An exposed leucine, at the very end of a helix, marked this site on RuvA, the Holliday junction branch migration subunit of Deinococcus radiodurans. Around it lay alanines and other nonpolar side chains, bordered by aspartates and arginines. The binder was an 82-residue helical miniprotein. All structures and binding effects described here were predicted by computation, not measured.

Target sequence: MIAYLSGVVREVREGSAVVVAGGVGYEVQCPAGMLARLKPGEAAEFSTRFIVREDAQLLFGFPDADHLKLFDLLTSVSGVGPKLGLALLSAMPVSALAAGLIGGDVKLLSSVSGVGKKTAERLALELSSKVPEHLAAAASGAAGGKRPARVSSTAGHDAVDALLALGFREAQVRAAVAELLGADPEASADTLIRKALGRLR

Starting binder: SKEEEFEDLLVRLGFLMVKLKRRERRRRKKKSKDSKEDEEFIEAMVSQFKRILKGWKGKGDRKALLRELRRMIRQLRERLSQ

This is the structural model for those sequences.
Amino acid sequence: MIAYLSGVVREVREGSAVVVAGGVGYEVQCPAGMLARLKPGEAAEFSTRFIVREDAQLLFGFPDADHLKLFDLLTSVSGVGPKLGLALLSAMPVSALAAGLIGGDVKLLSSVSGVGKKTAERLALELSSKVPEHLAAAASGAAGGKRPARVSSTAGHDAVDALLALGFREAQVRAAVAELLGADPEASADTLIRKALGRLR
Amino acid sequence: SKEEEFEDLLVRLGFLMVKLKRRERRRRKKKSKDSKEDEEFIEAMVSQFKRILKGWKGKGDRKALLRELRRMIRQLRERLSQ
């Protein structure tokens, strides 16, 4: 199990990089945005996921733990393999992808090559409650609707603010509210607070 | 029911606390002496809320806990009017 890699970039390929660490060259498959920033001869660090198959040993690399977490979540969905997980992480920033998953934006998800309507629907259904809200915080989160997306986004922020003001821990509050919004994107702040209070300690 | 009232009061408490925290932040940025008083009051309210919540989930007297929670809300409203 390879969870981290620090080495010197020897070569950048299409879809991967060769990274030398301790005299060994590891082929690391990465999102396109990360590969575009790598330069041969420079040091680089990767958060990694090692996947073993009967006929392959595959190493996937990401710039930080947030990318890796989202990759693990994406690939946990039936019908989404590592290739599709990388395609999703290559097509848009983590914040935009997380927002699309939380908001159930099937059109955004299915815009990615290899992601059909049914796969996009499954991703939204299974992951909207599992994606941490903080991954979406940098994105504008505009889901396209005139009212429901704004109300849900406003309600989520109001619920988080109220729960933080009551002294609950931020990580727990954001996870609980994001999970509840995933199950009911149109929930009011009142509803989110009530349900979250039953889950928080 | 007592369960419904408890939840209603907690929602009200949460929003009142947000208002007070926003006031404390504004006063701190203006270097107002009242900022420290607001901060101390907020800390006291959080501590009292945690005790009420523990009693509610445990075997505490729920009627008495609701009275305490209503008192907290009155105290917060009074504080915010200052």
């Amino acid at each position: 199990m390879i969870a981290y890699l620090s080495g010197v970039v020897r070569e950048v390929r299409e879809g991967s990089a060769v990274v030398v660490a301790g005299g060994v060259g590891y082929e690391v498959q990465c999102p396109a945005g990360m590969l575009a920033r790598l330069k041969p001869g420079e040091a680089a660090e990767f958060s990694t996921r090692f996947i073993v198959r009967e006929d392959a040993q595959l190493l996937f690399g990401f710039p930080d733990a947030d990318h890796l977490k989202l990759f693990d979540l994406l690939t946990s969905v039936s019908g989404v393999g590592p290739k599709l997980g990388l395609a999703l992480l290559s097509a848009m920033p983590v914040s935009a992808l997380a927002a699309g998953l939380i908001g159930g934006d099937v059109k955004l998800l299915s815009s990615v090559s290899g992601v059909g309507k049914k796969t996009a629907e499954r991703l939204a259904l299974e992951l909207s409650s599992k994606v941490p809200e903080h991954l979406a915080a940098a994105a504008s989160g505009a889901a396209g609707g005139k009212r429901p997306a704004r109300v849900s986004s406003t309600a989520g922020h109001d619920a988080v603010d109220a729960l933080l003001a009551l002294g609950f821990r931020e990580a727990q509050v954001r996870a609980a509210v994001a999970e509840l919004l995933g199950a009911d994107p149109e929930a009011s702040a009142d509803t989110l607070i009530r349900k979250a209070l039953g889950r928080l300690r | 029911s007592k369960e419904e009232e408890f939840e209603d009061l907690l929602v009200r408490l949460g929003f009142l606390m947000v208002k007070l925290k926003r006031r404390e932040r504004r006063r701190r940025k203006k270097k107002s002496k009242d900022s420290k008083e607001d901060e101390e009051f907020i800390e006291a309210m959080v501590s009292q809320f945690k005790r009420i919540l523990k009693g509610w989930k445990g075997k505490g007297d729920r009627k008495a806990l609701l009275r305490e929670l209503r008192r907290m809300i009155r105290q917060l409203r009074e504080r915010l009017s200052q």

Residues numbered up to 82 below belong to the binder, and those from 158 onward to the target. Each step was compared with the baseline, the best design so far.

Step 1 combined V11->R, K21->D and V46->T. V11 had packed against target D190, I193 and R194, K21 had rested on A165, and V46 had grazed A165, L166 and G167. The predictions suggested that the trio left affinity far lower. No reliable pose emerged. A long, charged arginine may have fitted poorly against I193 and R194, though any of the three could have contributed.

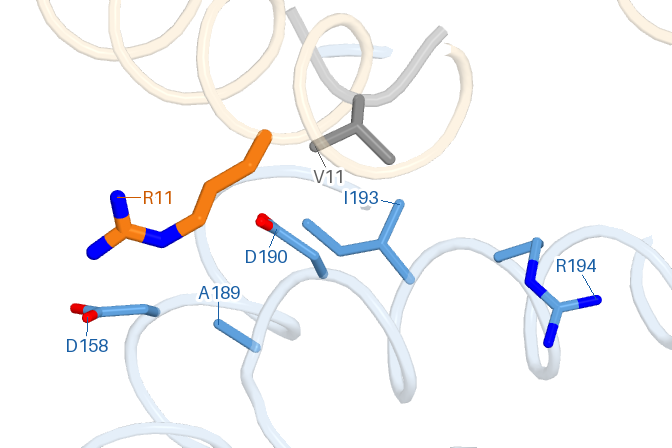
V11->R near target D190, I193 and R194, with the old side chain gray, the new one orange and target residues blue. In every panel, a dashed line is a polar contact in that particular model; the text counts only contacts that most of the models share.

Step 2 made V11->Y alone, replacing the same valine against D190, I193 and R194. Incorporating it was predicted to reduce affinity sharply. Again the binder found no dependable placement. The helices probably lay too close here to admit an aromatic ring.

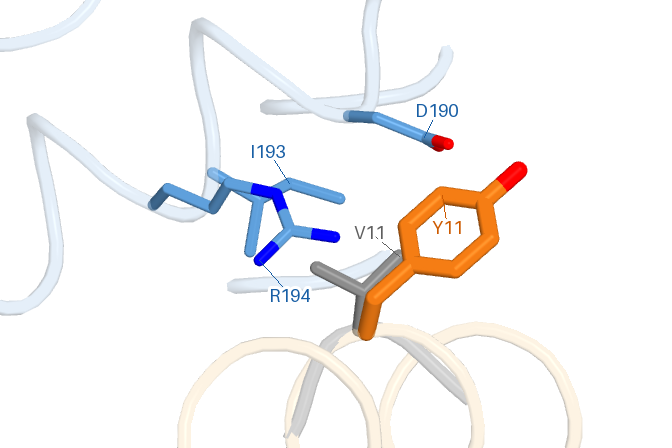
V11->Y, overlaid on the earlier pose, with target D190, I193 and R194.

Step 3 brought D8->A, G14->Y and M17->I. D8 had formed a salt bridge with target R194, G14 had lain lightly against A162, A165 and L166, and M17 had brushed A165. In simulations, the variant was predicted to bind far less favorably than the baseline. Its pose was uncertain. Glycine lets helices approach closely, so crowding by tyrosine was a plausible cause, although it was not isolated.

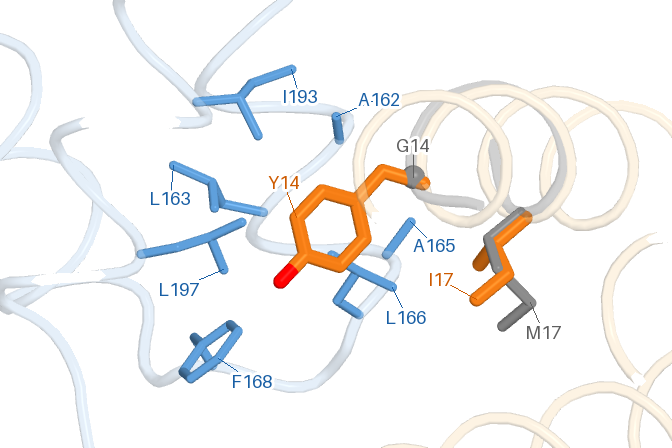
G14->Y and M17->I, overlaid on the earlier pose, near target A162, A165 and L166.

Step 4 reversed a charge with R25->E, at a first-helix position without steady target contact. This seemed to leave predicted affinity about where it was. The glutamate also found no partner, which probably explained the indifference.

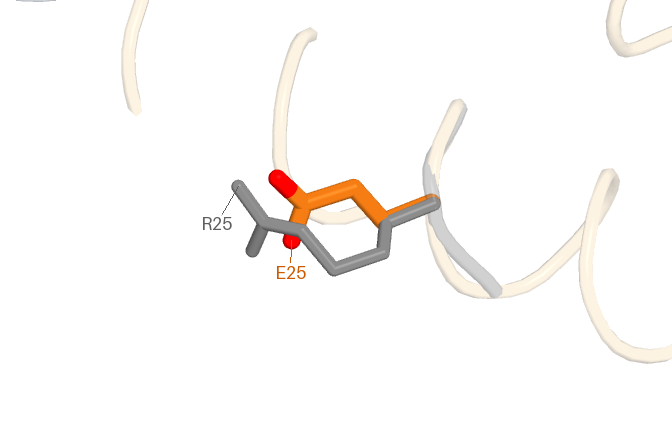
R25->E, with no target residue close enough to draw.

Step 5 joined L13->F, V18->I and F49->Y. L13 had packed on target L166, V18 on D161 and A162, and F49 on L166 and F168. Incorporating these was expected to cut affinity severely. No trustworthy complex resulted. Each substitution added bulk, suggesting an overfilled interface without identifying which was responsible.

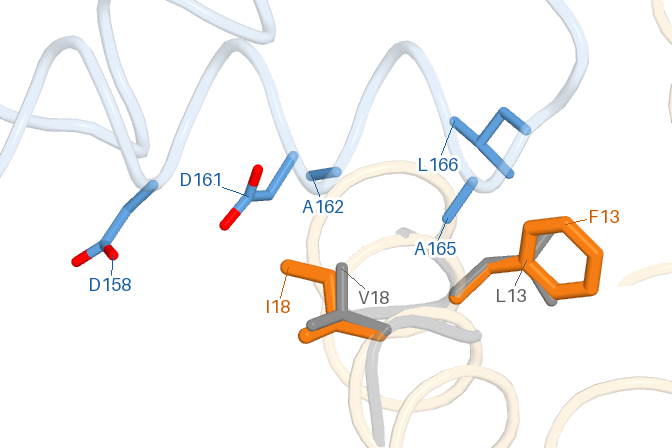
V18->I and L13->F, overlaid on the earlier pose, near target D161, A162, A165 and L166.

Step 6 made F49->V, exchanging the second-helix ring that lay on target L166 and F168. In the modelled complex, the variant bound far more favorably, and it became the baseline. The valine only grazed L166, so the contacts did not explain the gain. Perhaps the smaller side chain let the surrounding helices settle more comfortably.

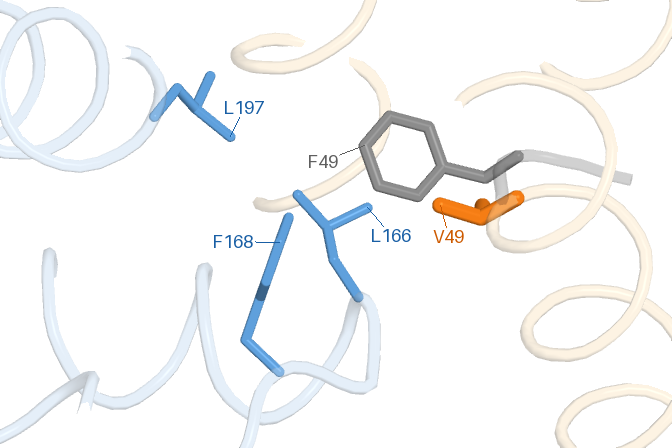
F49->V beside target L166, F168 and L197.

Step 7 introduced E4->D, L10->F and K30->A. E4 had skimmed target R194, L10 had packed on L197, and K30 had no lasting contact. Computed affinity appeared essentially unchanged, and the baseline stood. D4 and F10 kept the same partners, while A30 had none. Binder W56 replaced F6 and L53 against R201, and V11 lost R194. The ring apparently served the same nonpolar role as leucine.

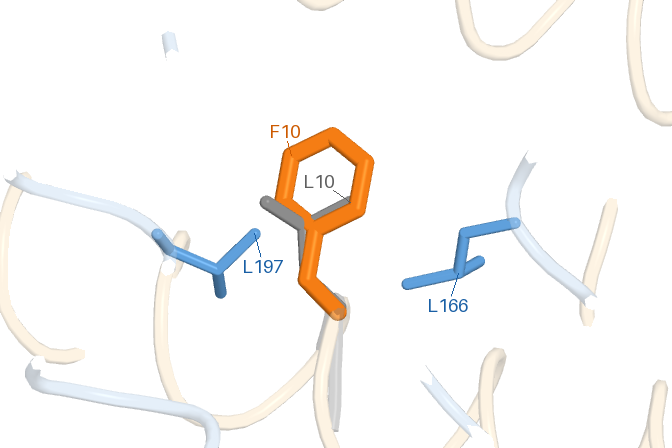
L10->F near target L166 and L197, with the old binder overlaid on the new pose.

Step 8 made V18->L, where valine had packed on target D161 and A162. The substitution was predicted to reduce affinity and was not kept. Leucine retained both partners, and binder R22 even gained a salt bridge with D158. The contacts gave no clear reason, but a longer side chain may have fitted this shallow surface less well.

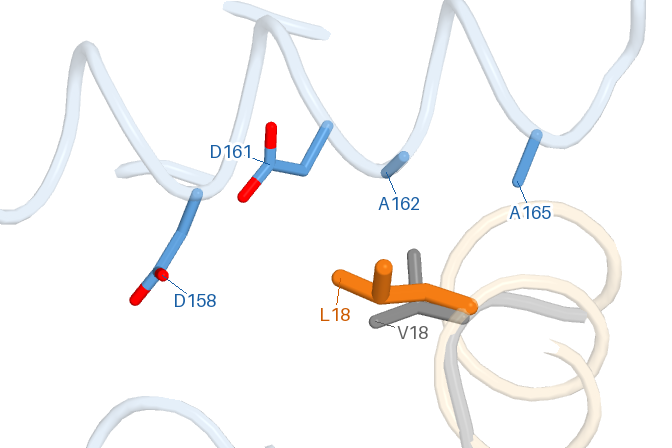
V18->L near target D158, D161, A162 and A165, with the old binder overlaid on the new pose.

Step 9 paired L10->F with K36->L and G58->R. Of the old residues, only L10 had steadily touched the target, at L197. In the modelled complex, the variant bound about as favorably as the baseline. F10 reached L166 as well as L197, V11 again lost R194, and L36 and R58 made no steady contact. Position 10 seemed to have room for a ring without profiting from it.

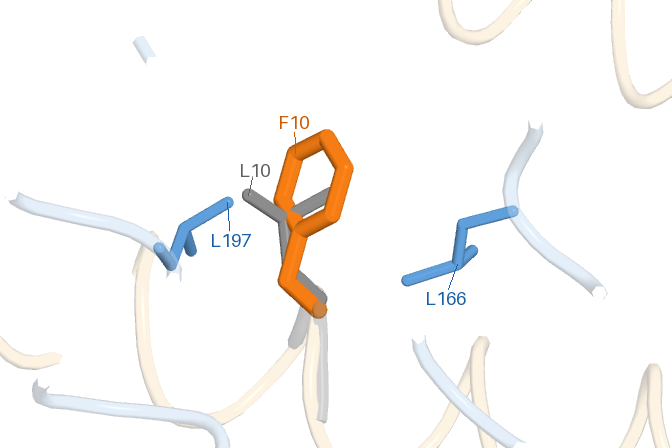
L10->F beside target L166 and L197, with the old binder overlaid on the new pose.

Step 10 comprised R12->E, K29->R and D34->K, all at positions without persistent target contacts. They appeared to leave modelled affinity much as before. The new residues likewise engaged nothing, presumably too far from the target for their charges to matter.

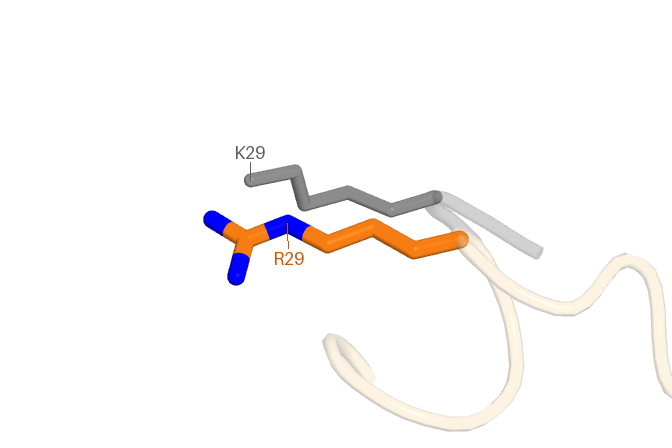
K29->R, with no target residue near enough to show.

Step 11 combined E3->D, F6->I and K57->D around target R201. E3 had formed a salt bridge with it, F6 had packed on it, and K57 had grazed it. Incorporating them was predicted to make little difference, and the baseline stood. D3 and I6 lost contact, but D57 formed a new salt bridge and binder W56 took over from L53 in packing on R201. The flexible arginine apparently accepted alternative partners.

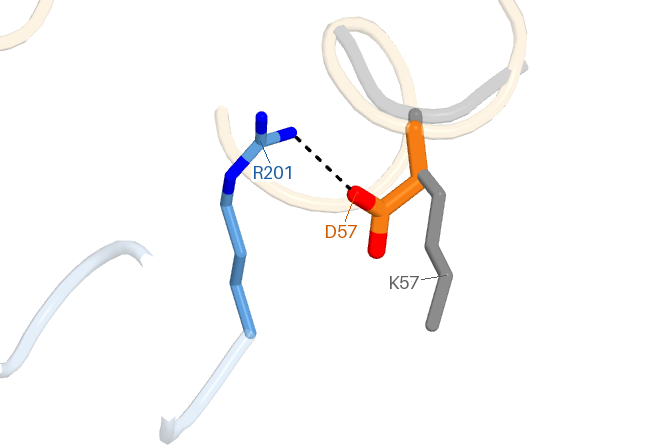
K57->D beside target R201, with the old binder overlaid on the new pose.

Step 12 made V46->Y, where valine had lightly touched target A165, L166 and G167. In simulations of the complex, the variant was predicted to bind less favorably than the baseline. Tyrosine packed more fully on those same residues, so a shortage of contact was not the explanation. Its ring may have crowded the end of the target helix.

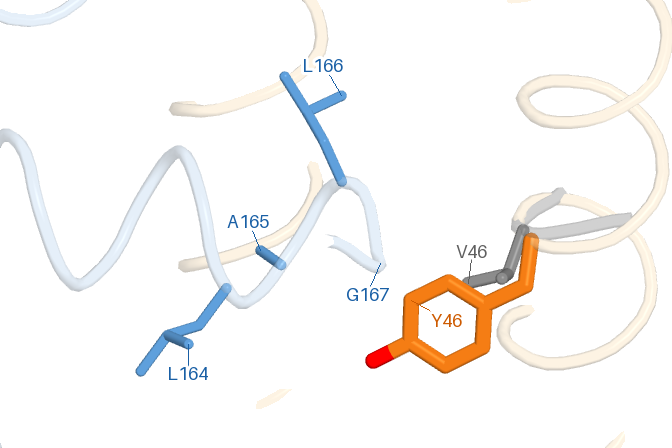
V46->Y near target A165, L166 and G167, with the old binder overlaid on the new pose.

Step 13 brought L10->A, V46->A and K57->M. L10 had rested on target L197, V46 had brushed A165, L166 and G167, and K57 had skimmed R201. Together they seemed to leave predicted affinity far lower. A10 only grazed L166 and L197, A46 lost contact, and M57 packed on R201 while L53 let go of it. Lost nonpolar packing was the likely cause, though no single substitution could be blamed.

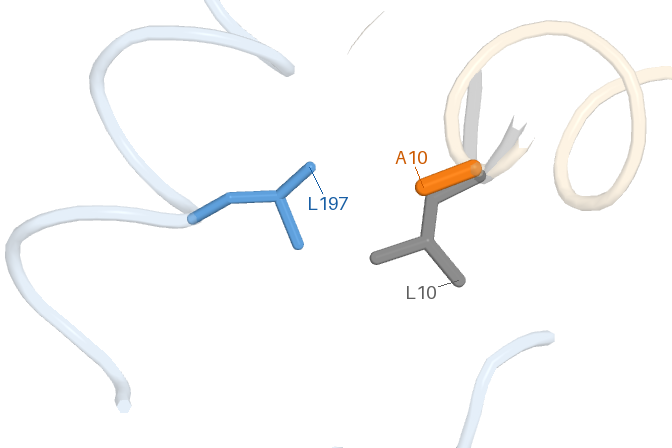
L10->A near target L197, with the old binder overlaid on the new pose.

Step 14 joined E4->D, D8->G and I42->L. E4 had grazed target R194, D8 had formed a salt bridge with it, and I42 had no steady contact. Incorporating these was predicted to boost affinity, and the variant became the baseline. D4 and G8 touched R194 only lightly, and L42 stayed clear of the target. V11 lost R194, and K21 lost A165. These contacts did not account for the gain, nor was any substitution isolated, but the salt bridge appeared dispensable.

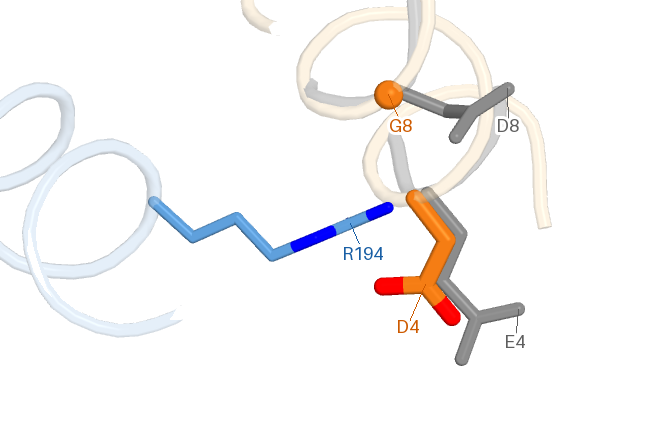
D8->G and E4->D beside target R194.

Step 15 introduced E43->R, K50->F and K57->N. E43 had no stable partner, K50 had brushed target G167, and K57 had grazed R201. In simulations, the variant was computed to bind about as favorably as the baseline and was not adopted. F50 packed on G167 and F168, N57 still grazed R201, and R43 engaged nothing, while binder F15 lost A189. Packing gained at one edge may have been offset at another.

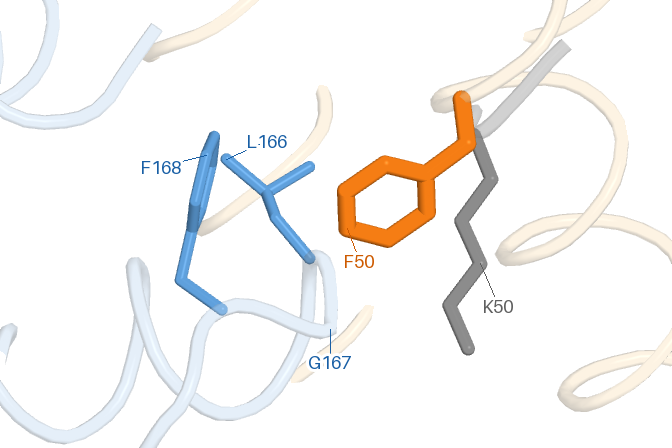
K50->F near target L166, G167 and F168.

The best design was that of step 14, carrying E4->D, D8->G, I42->L and F49->V. It had a confidently modelled interface and was predicted to bind far better than the start.

Final binder: SKEDEFEGLLVRLGFLMVKLKRRERRRRKKKSKDSKEDEEFLEAMVSQVKRILKGWKGKGDRKALLRELRRMIRQLRERLSQ

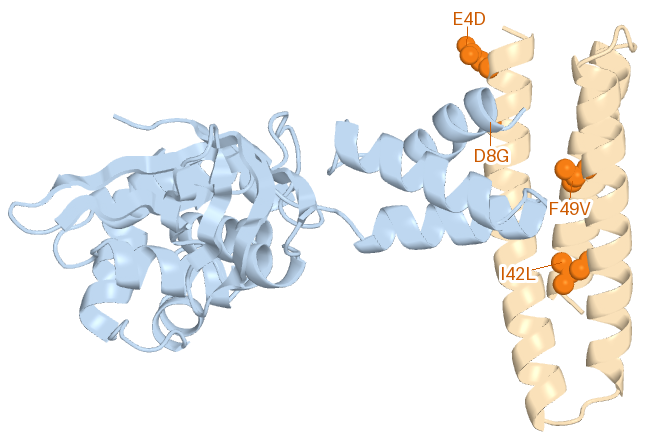
The final complex, with the target pale blue, the binder pale orange and side chains that differ from the start as orange spheres.

The predictions favored a closely fitted nonpolar face, supplied mainly by the binder's first helix. L10 covered target L197, V11 met D190 and I193, and F15 spanned A162, A189 and I193. L13 lay on L166, M17 on A165, and V18 on D161 and A162. From the second helix, V49 met L166, and L53 packed on F168 and R201. At the rim, R22 paired with D161, while E3 and E7 paired with R201 and F6 packed against it.

Size appeared to matter most. The predictions favored valine at 11, 18, 46 and 49 over the larger residues tried there, and leucine or phenylalanine at 10. They argued against aromatic rings at 11, 46 and 49 and, less certainly, against enlarging G14 or trimming L10 and V46 to alanine. Charge changes away from the interface made little difference, and added contacts or salt bridges alone did not ensure better predicted binding.